The binder covers a surface of a GerMN domain-containing protein from a Bacteroidota bacterium, where a partly hydrophobic loop runs into a helix bearing acidic side chains. The binder itself is a 64-residue minibinder with two helices. Every structure and outcome here reflects a computational prediction, not a laboratory measurement.

Target sequence: MKFFIYLFIFLGCSSDNIEIFLVKNNVSEKKTVSGDVVKQNIDSIVKNSSEILRLAISDDYMTEYYFNNSLIEINFNEFKEINSPATGRIEVNKLILPLTGDLAPDSISGVATLILYSKNGLLGNPVRIKNGYNYINNIKTLFN

Starting binder sequence: SPKKEENIRELTAFYQSMRGRLQKMLAAAEADGSQAELAEKLRGMLVRAERDYEKELAELEAEP

On the binder's first helix, Leu11, Phe14 and Met18 lie along the target stretch from Leu55 to Tyr61, and Arg21 pairs with target Glu64 and Asp102. The second helix sets Met45 and Arg48 against target Asp60. Each mutant is made from and compared with the working design, the best so far, which at first is the starting binder.

Is Met18Gln/Arg21Gln an improvement or a regression in predicted binding? A large regression. Binder Met18 normally rests on target Asp60 and Tyr61, while Arg21 forms salt bridges with target Glu64 and Asp102. The mutant has no reliable placement. Glutamine offers neither methionine's hydrophobic surface nor arginine's charge, so either loss could be responsible.

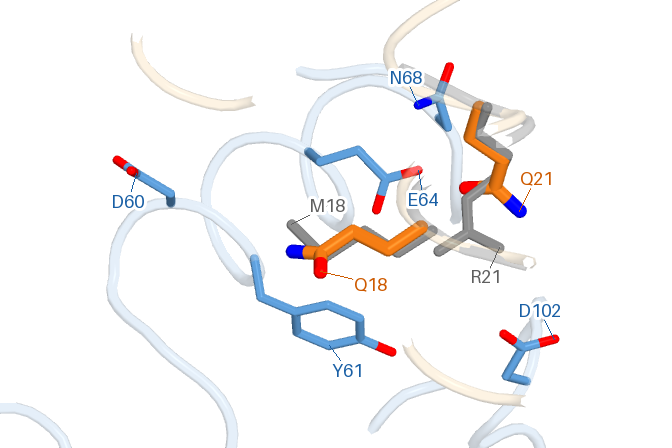
Met18Gln/Arg21Gln, with old side chains in gray, new ones in orange, and target Asp60, Tyr61, Glu64, Asn68 and Asp102 in blue. Here and below, any dashes link polar atoms that lie close in one sampled model; the text counts only contacts that most of the models share.

Does Met18Ala/Leu60Phe/Glu63Arg help or harm modelled binding? It harms it, and the docking becomes uncertain. Alanine removes most of the side chain that meets target Asp60 and Tyr61. Beside target Arg54, binder Leu60 becomes bulkier and the salt-bridging Glu63 turns positive. These effects cannot be separated here.

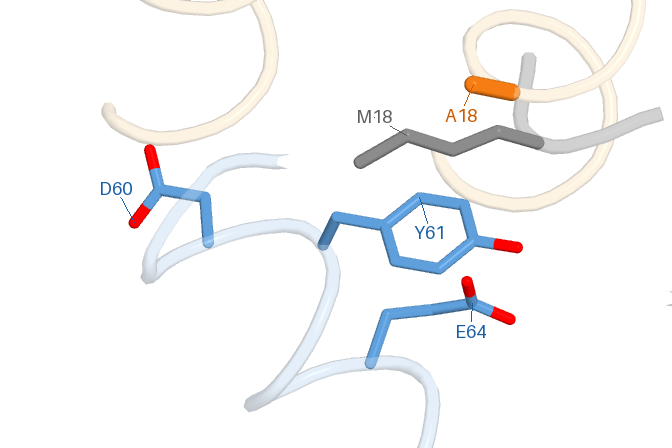
Met18Ala beside target Asp60, Tyr61 and Glu64.

Is Asn7Ser/Phe14Tyr/Met45Lys predicted to be better, worse or tied? Far worse, with no dependable model of the complex. The mutations shorten a side chain touching target Arg54, add a hydroxyl to the ring lying on target Leu55, Ile57 and Tyr61, and put a charge where methionine meets target Asp60. Added polarity at packed positions may be the cost.

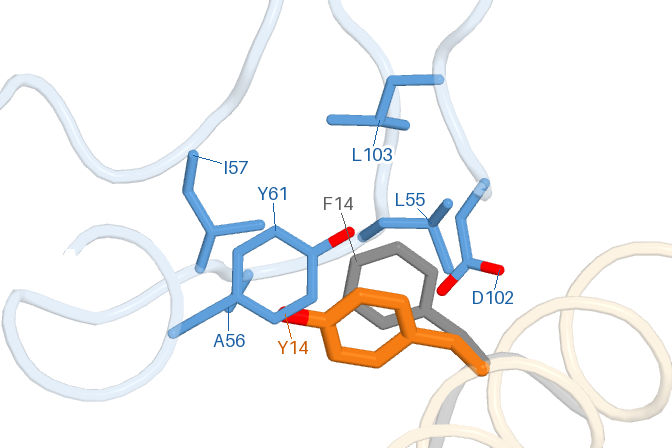
Phe14Tyr, overlaid on the earlier pose, with target Leu55, Ala56, Ile57, Tyr61, Asp102 and Leu103.

How does Met45Gln stack up against the working design on computed binding? Far behind it. Binder Met45 lies against target Asp60, and this mutation alone leaves the binder without a convincing position. Glutamine is similar in size but polar, which suggests that the site needs nonpolar packing even though its target neighbour is acidic.

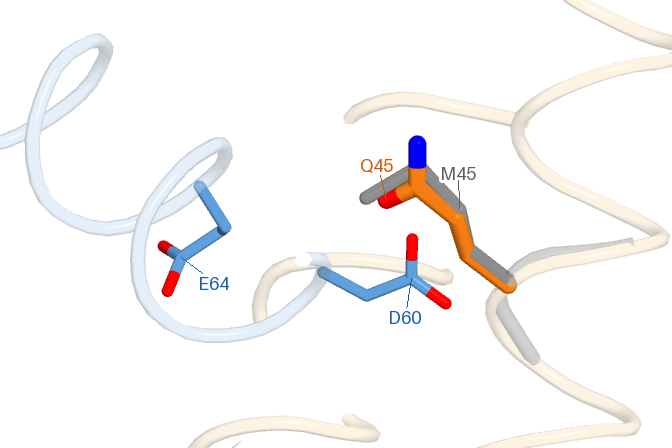
Met45Gln, overlaid on the earlier pose, with target Asp60 and Glu64.

Does Asn7Gln bring a predicted improvement or a regression? Neither; it performs on par and is not kept. Binder Asn7 rests against target Arg54, whereas the longer glutamine only grazes it, and binder Leu60 loses its contact with that arginine too. Close packing there seems dispensable.

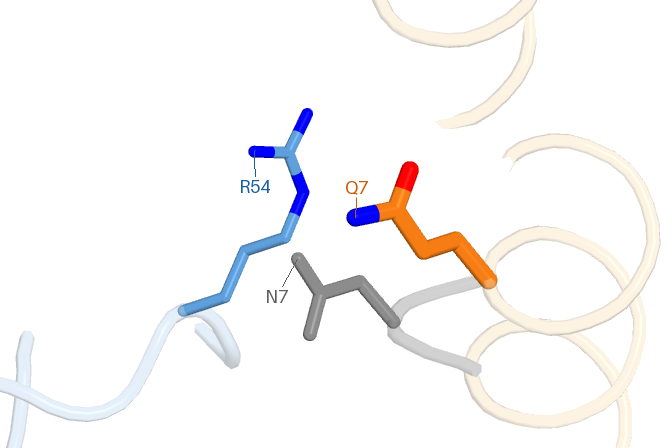
Asn7Gln beside target Arg54.

Is Glu63Ser expected to help or harm binding? It helps greatly, and this mutant becomes the working design. Glu63, in the binder's tail, forms a salt bridge with target Arg54, while serine makes no lasting contact. Binder Leu60 also leaves that arginine, and binder Leu38 gains packing against target Phe67. The new hydrophobic contact may contribute, but the local changes do not explain so large a gain.

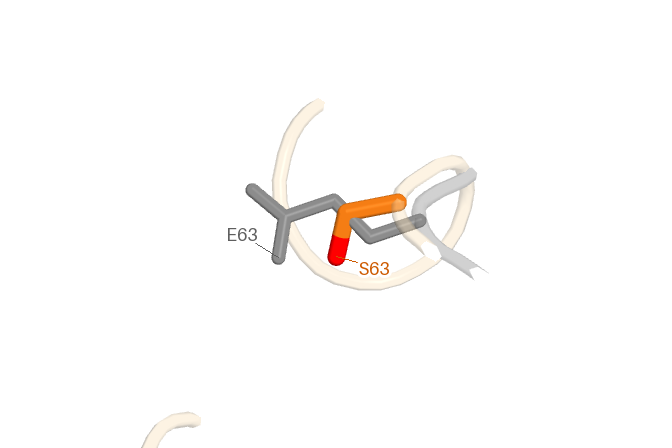
Glu63Ser, with the old binder overlaid on the new pose and no target residue near enough to draw.

Better, worse or a tie: what is the prediction for Met18Ala/Leu22Ile? Far worse, and the binder cannot be placed with confidence. Alanine gives up methionine's reach toward target Asp60 and Tyr61, while isoleucine reshapes the side chain touching target Glu64 and suits a helix less well. Lost bulk at binder position 18 is a plausible cause, though it is not isolated.

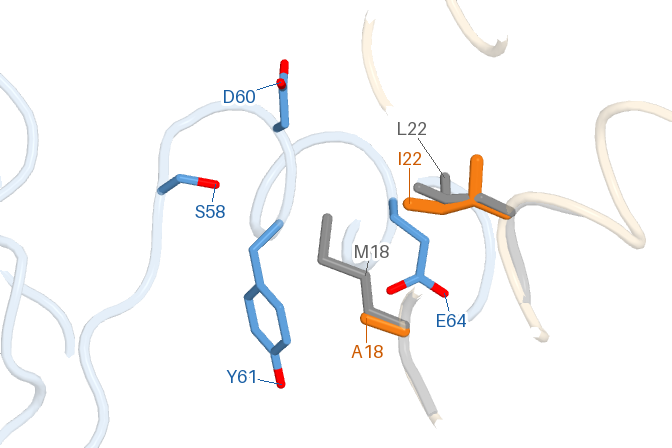
Met18Ala/Leu22Ile with target Ser58, Asp60, Tyr61 and Glu64.

Where does Glu56Met stand against the working design on modelled binding? Behind it. Binder Glu56 has no steady partner, whereas methionine settles on target Ala56. Binder Lys3 and Glu10 gain salt bridges with target Glu51 and Arg128, respectively, although the lysine also nears that arginine's like charge. Meanwhile, binder Met18, Leu22 and Leu38 lose their packing on target Asp60, Glu64 and Phe67. These losses apparently outweigh the gains.

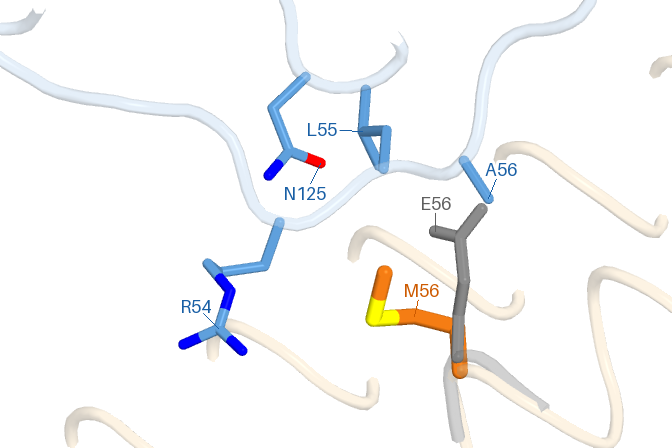
Glu56Met, with the old binder overlaid on the new pose, near target Arg54, Leu55, Ala56 and Asn125.

In predicted binding, is Lys41Arg an improvement or a regression? A large regression. Both side chains are positive, and both merely brush target Thr63, so the local contacts offer no explanation. Binder Leu38 does lose its contact with target Phe67, hinting at a change in how the binder sits.

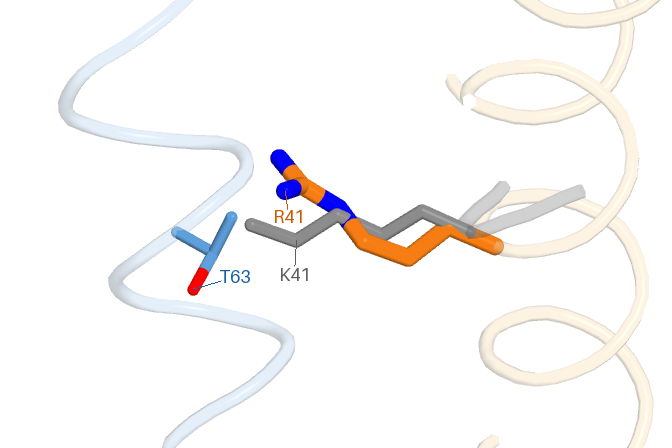
Lys41Arg beside target Thr63.

Does Met18Phe/Leu60Ile/Ser63Glu help or harm computed binding? It helps, and all three mutations enter the working design. Binder Phe18 keeps methionine's contacts with target Asp60 and Tyr61 and extends to target Glu64. Binder Ile60 lightly touches target Arg54 and the restored Glu63 pairs with it again, while binder Leu38 parts from target Phe67. The broad ring may cover the target helix better, but no single mutation can take the credit.

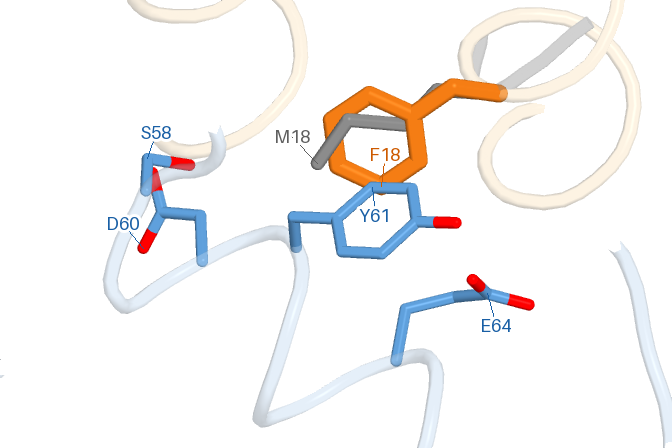
Met18Phe with target Ser58, Asp60, Tyr61 and Glu64.

Does Leu11Met/Phe18Val come out better, worse or tied in the prediction? Far worse. Binder position 11 trades a faint contact with target Leu55 for packing on target Arg54. Valine retains target Tyr61 but no longer reaches target Asp60 or Glu64, and binder Met25 loses contact with target Phe67. A short, branched residue probably underfills position 18, though the other mutation may share the blame.

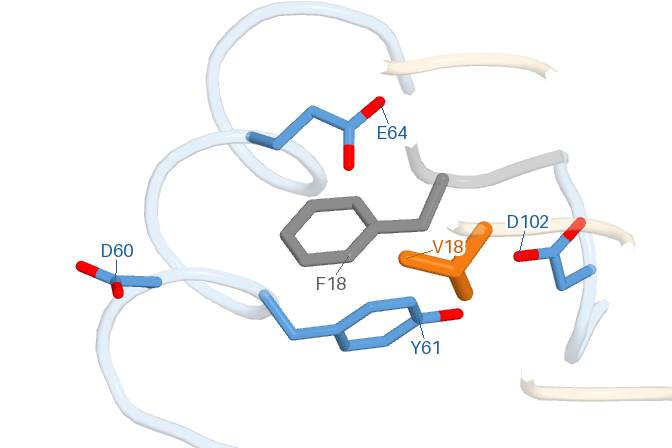
Phe18Val with target Asp60, Tyr61, Glu64 and Asp102.

How does Arg48Lys/Glu56Met/Glu63Tyr compare with the working design on expected binding? It falls behind. Lysine preserves the salt bridge to target Asp60, and methionine only skims target Arg54 and Ala56, adding little to glutamate's faint contact. Tyrosine gives up the salt bridge to target Arg54, which now has the positive binder Lys3 nearby. A poorer charge balance there may contribute.

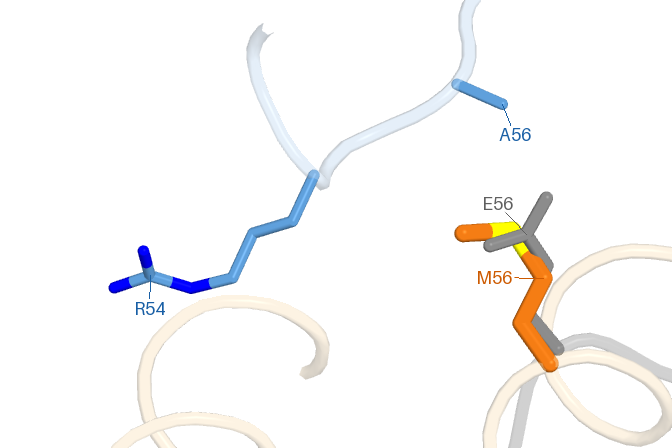
Glu56Met beside target Arg54 and Ala56.

Is Arg21Glu/Asp52Glu/Glu63Lys modelled as an improvement or a regression? A large regression, with no trustworthy docking. Binder position 21 turns negative where it paired with target Glu64 and Asp102, and position 63 turns positive where it paired with target Arg54. Binder Asp52 has only a glancing contact with target Ser58 to lose. Repulsion from the acidic pair is a likely but unproven cause.

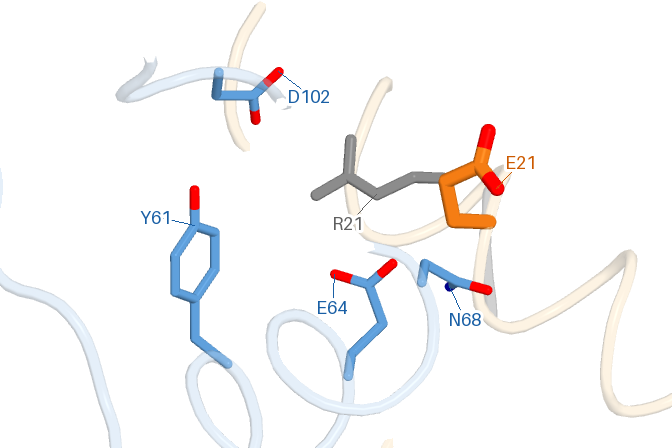
Arg21Glu, overlaid on the earlier pose, with target Tyr61, Glu64, Asn68 and Asp102.

Does Phe18Tyr/Glu56Met help or harm predicted binding? It helps, and both mutations join the working design. Binder Tyr18 stays against target Tyr61 and Glu64, and exchanges packing on target Asp60 for a hydrogen bond to the backbone of target Tyr61. Binder Met56 lies on target Arg54 and Ala56, where glutamate hardly touched, and binder Phe14 gains target Leu103. Since Glu56Met alone hurt an earlier design, tyrosine is a tempting explanation, but the two may work together.

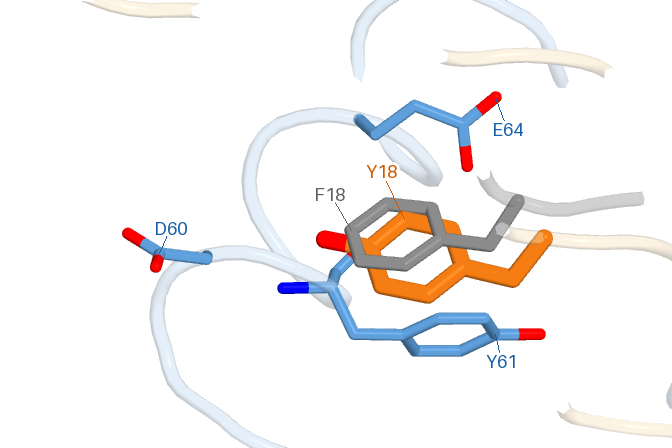
Phe18Tyr with target Asp60, Tyr61 and Glu64.

Is computed binding better, worse or tied with Leu11Glu/Phe14Ile/Tyr18Met? Far worse. Binder Glu11 replaces packing on target Leu55 with packing on target Leu53 and Arg54 and hydrogen bonds to that loop's backbone. Binder Ile14 touches target Leu53 and Leu55 but loses target Ile57, Tyr61 and Leu103. Binder Met18 meets target Tyr61 and Asp102 without tyrosine's hydrogen bond. Contacts also shift at binder Arg21, Met25, Met45 and Met56, suggesting that the binder slips without its two aromatic rings.

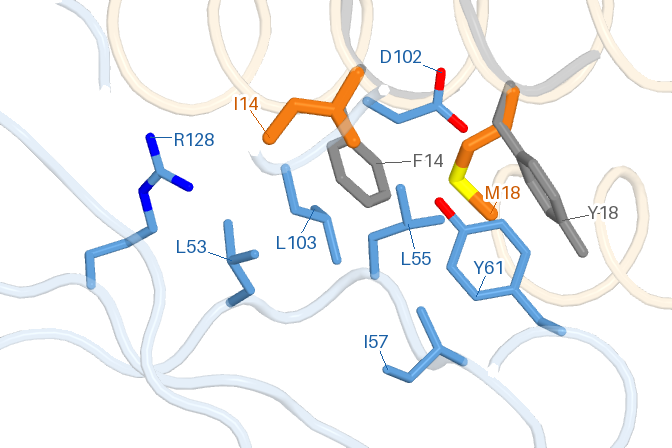
Phe14Ile/Tyr18Met, with the old binder overlaid on the new pose, among target Leu53, Leu55, Ile57, Tyr61, Asp102, Leu103 and Arg128.

How does Glu63Arg stack up against the working design on modelled binding? Roughly level, so glutamate stays. The salt bridge with target Arg54 gives way to two arginines lying together despite their like charges. As with the earlier serine, this suggests that the tail's salt bridge adds little, perhaps because it is exposed to water.

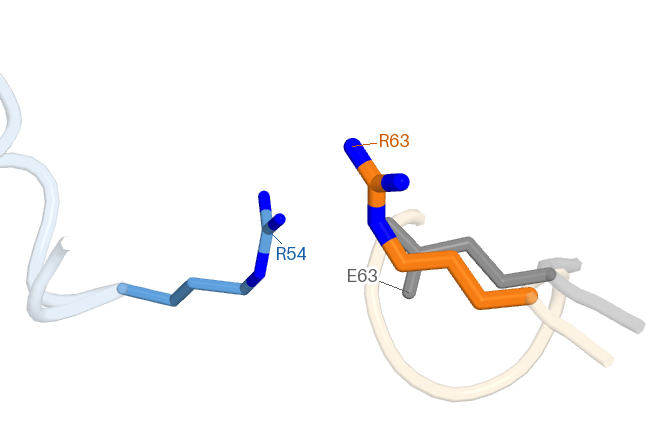
Glu63Arg beside target Arg54.

Is Leu11Tyr/Ser17Asn/Arg21His an improvement or a regression in expected binding? A regression. Binder Tyr11 covers target Leu55 and now Ala56, and binder Leu22 gains target Glu64. However, binder Asn17 only rests against target Asp102, where serine made a hydrogen bond, and binder His21 touches target Glu64 without either of arginine's salt bridges. Binder Lys3 and Glu10 also lose their salt bridges, and Ile60 leaves target Arg54. The added packing seems unable to repay the lost polar contacts.

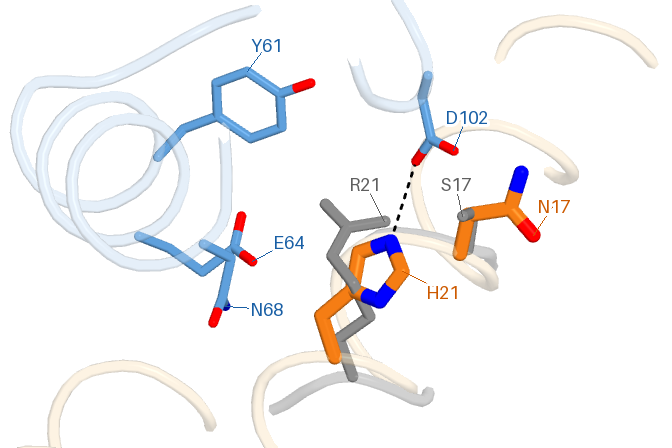
Ser17Asn/Arg21His with target Tyr61, Glu64, Asn68 and Asp102.

The best design overall carries Met18Tyr/Glu56Met/Leu60Ile relative to the start, with position 63 back at glutamate. It is predicted to bind far better than the starting binder, and its interface is modelled with confidence.

Final binder sequence: SPKKEENIRELTAFYQSYRGRLQKMLAAAEADGSQAELAEKLRGMLVRAERDYEKMLAEIEAEP

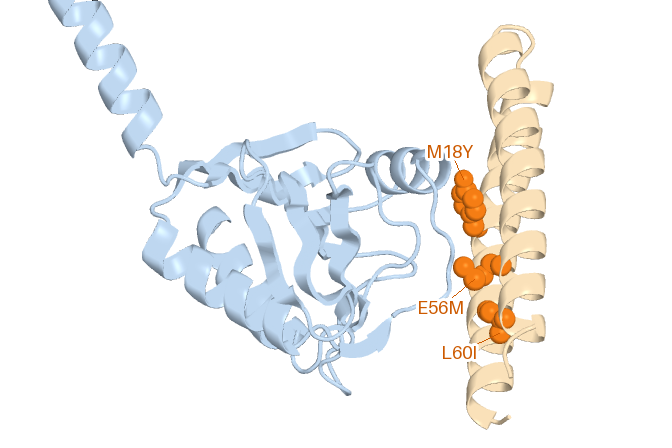
The whole final complex, with the target pale blue, the binder pale orange and side chains that differ from the start as orange spheres.

The predictions favor a binder with an aromatic centre on its first helix: Phe14 against target Leu55, Ile57, Tyr61 and Leu103, and a large residue at binder position 18, preferably a tyrosine that can hydrogen-bond to the backbone of target Tyr61. Beside these, they favor binder Arg21 bridging target Glu64 and Asp102, with Ser17 bonding to the latter. These preferences are inferred from combined mutations. The case for a nonpolar binder Met45 is more direct; it lies against target Asp60, whose charge is met by binder Arg48.

Toward the edge, binder Met56 and Ile60 suit the surface around target Arg54 in the final design, although the value of Met56 appears to depend on context, and binder positions 7 and 63 tolerate some change. The predictions argue against small side chains at binder position 18, polar ones at 45, and losing the ring at 14 or the positive charge at 21. They also disfavor Lys41Arg, a conservative mutation at a position that scarcely meets the target.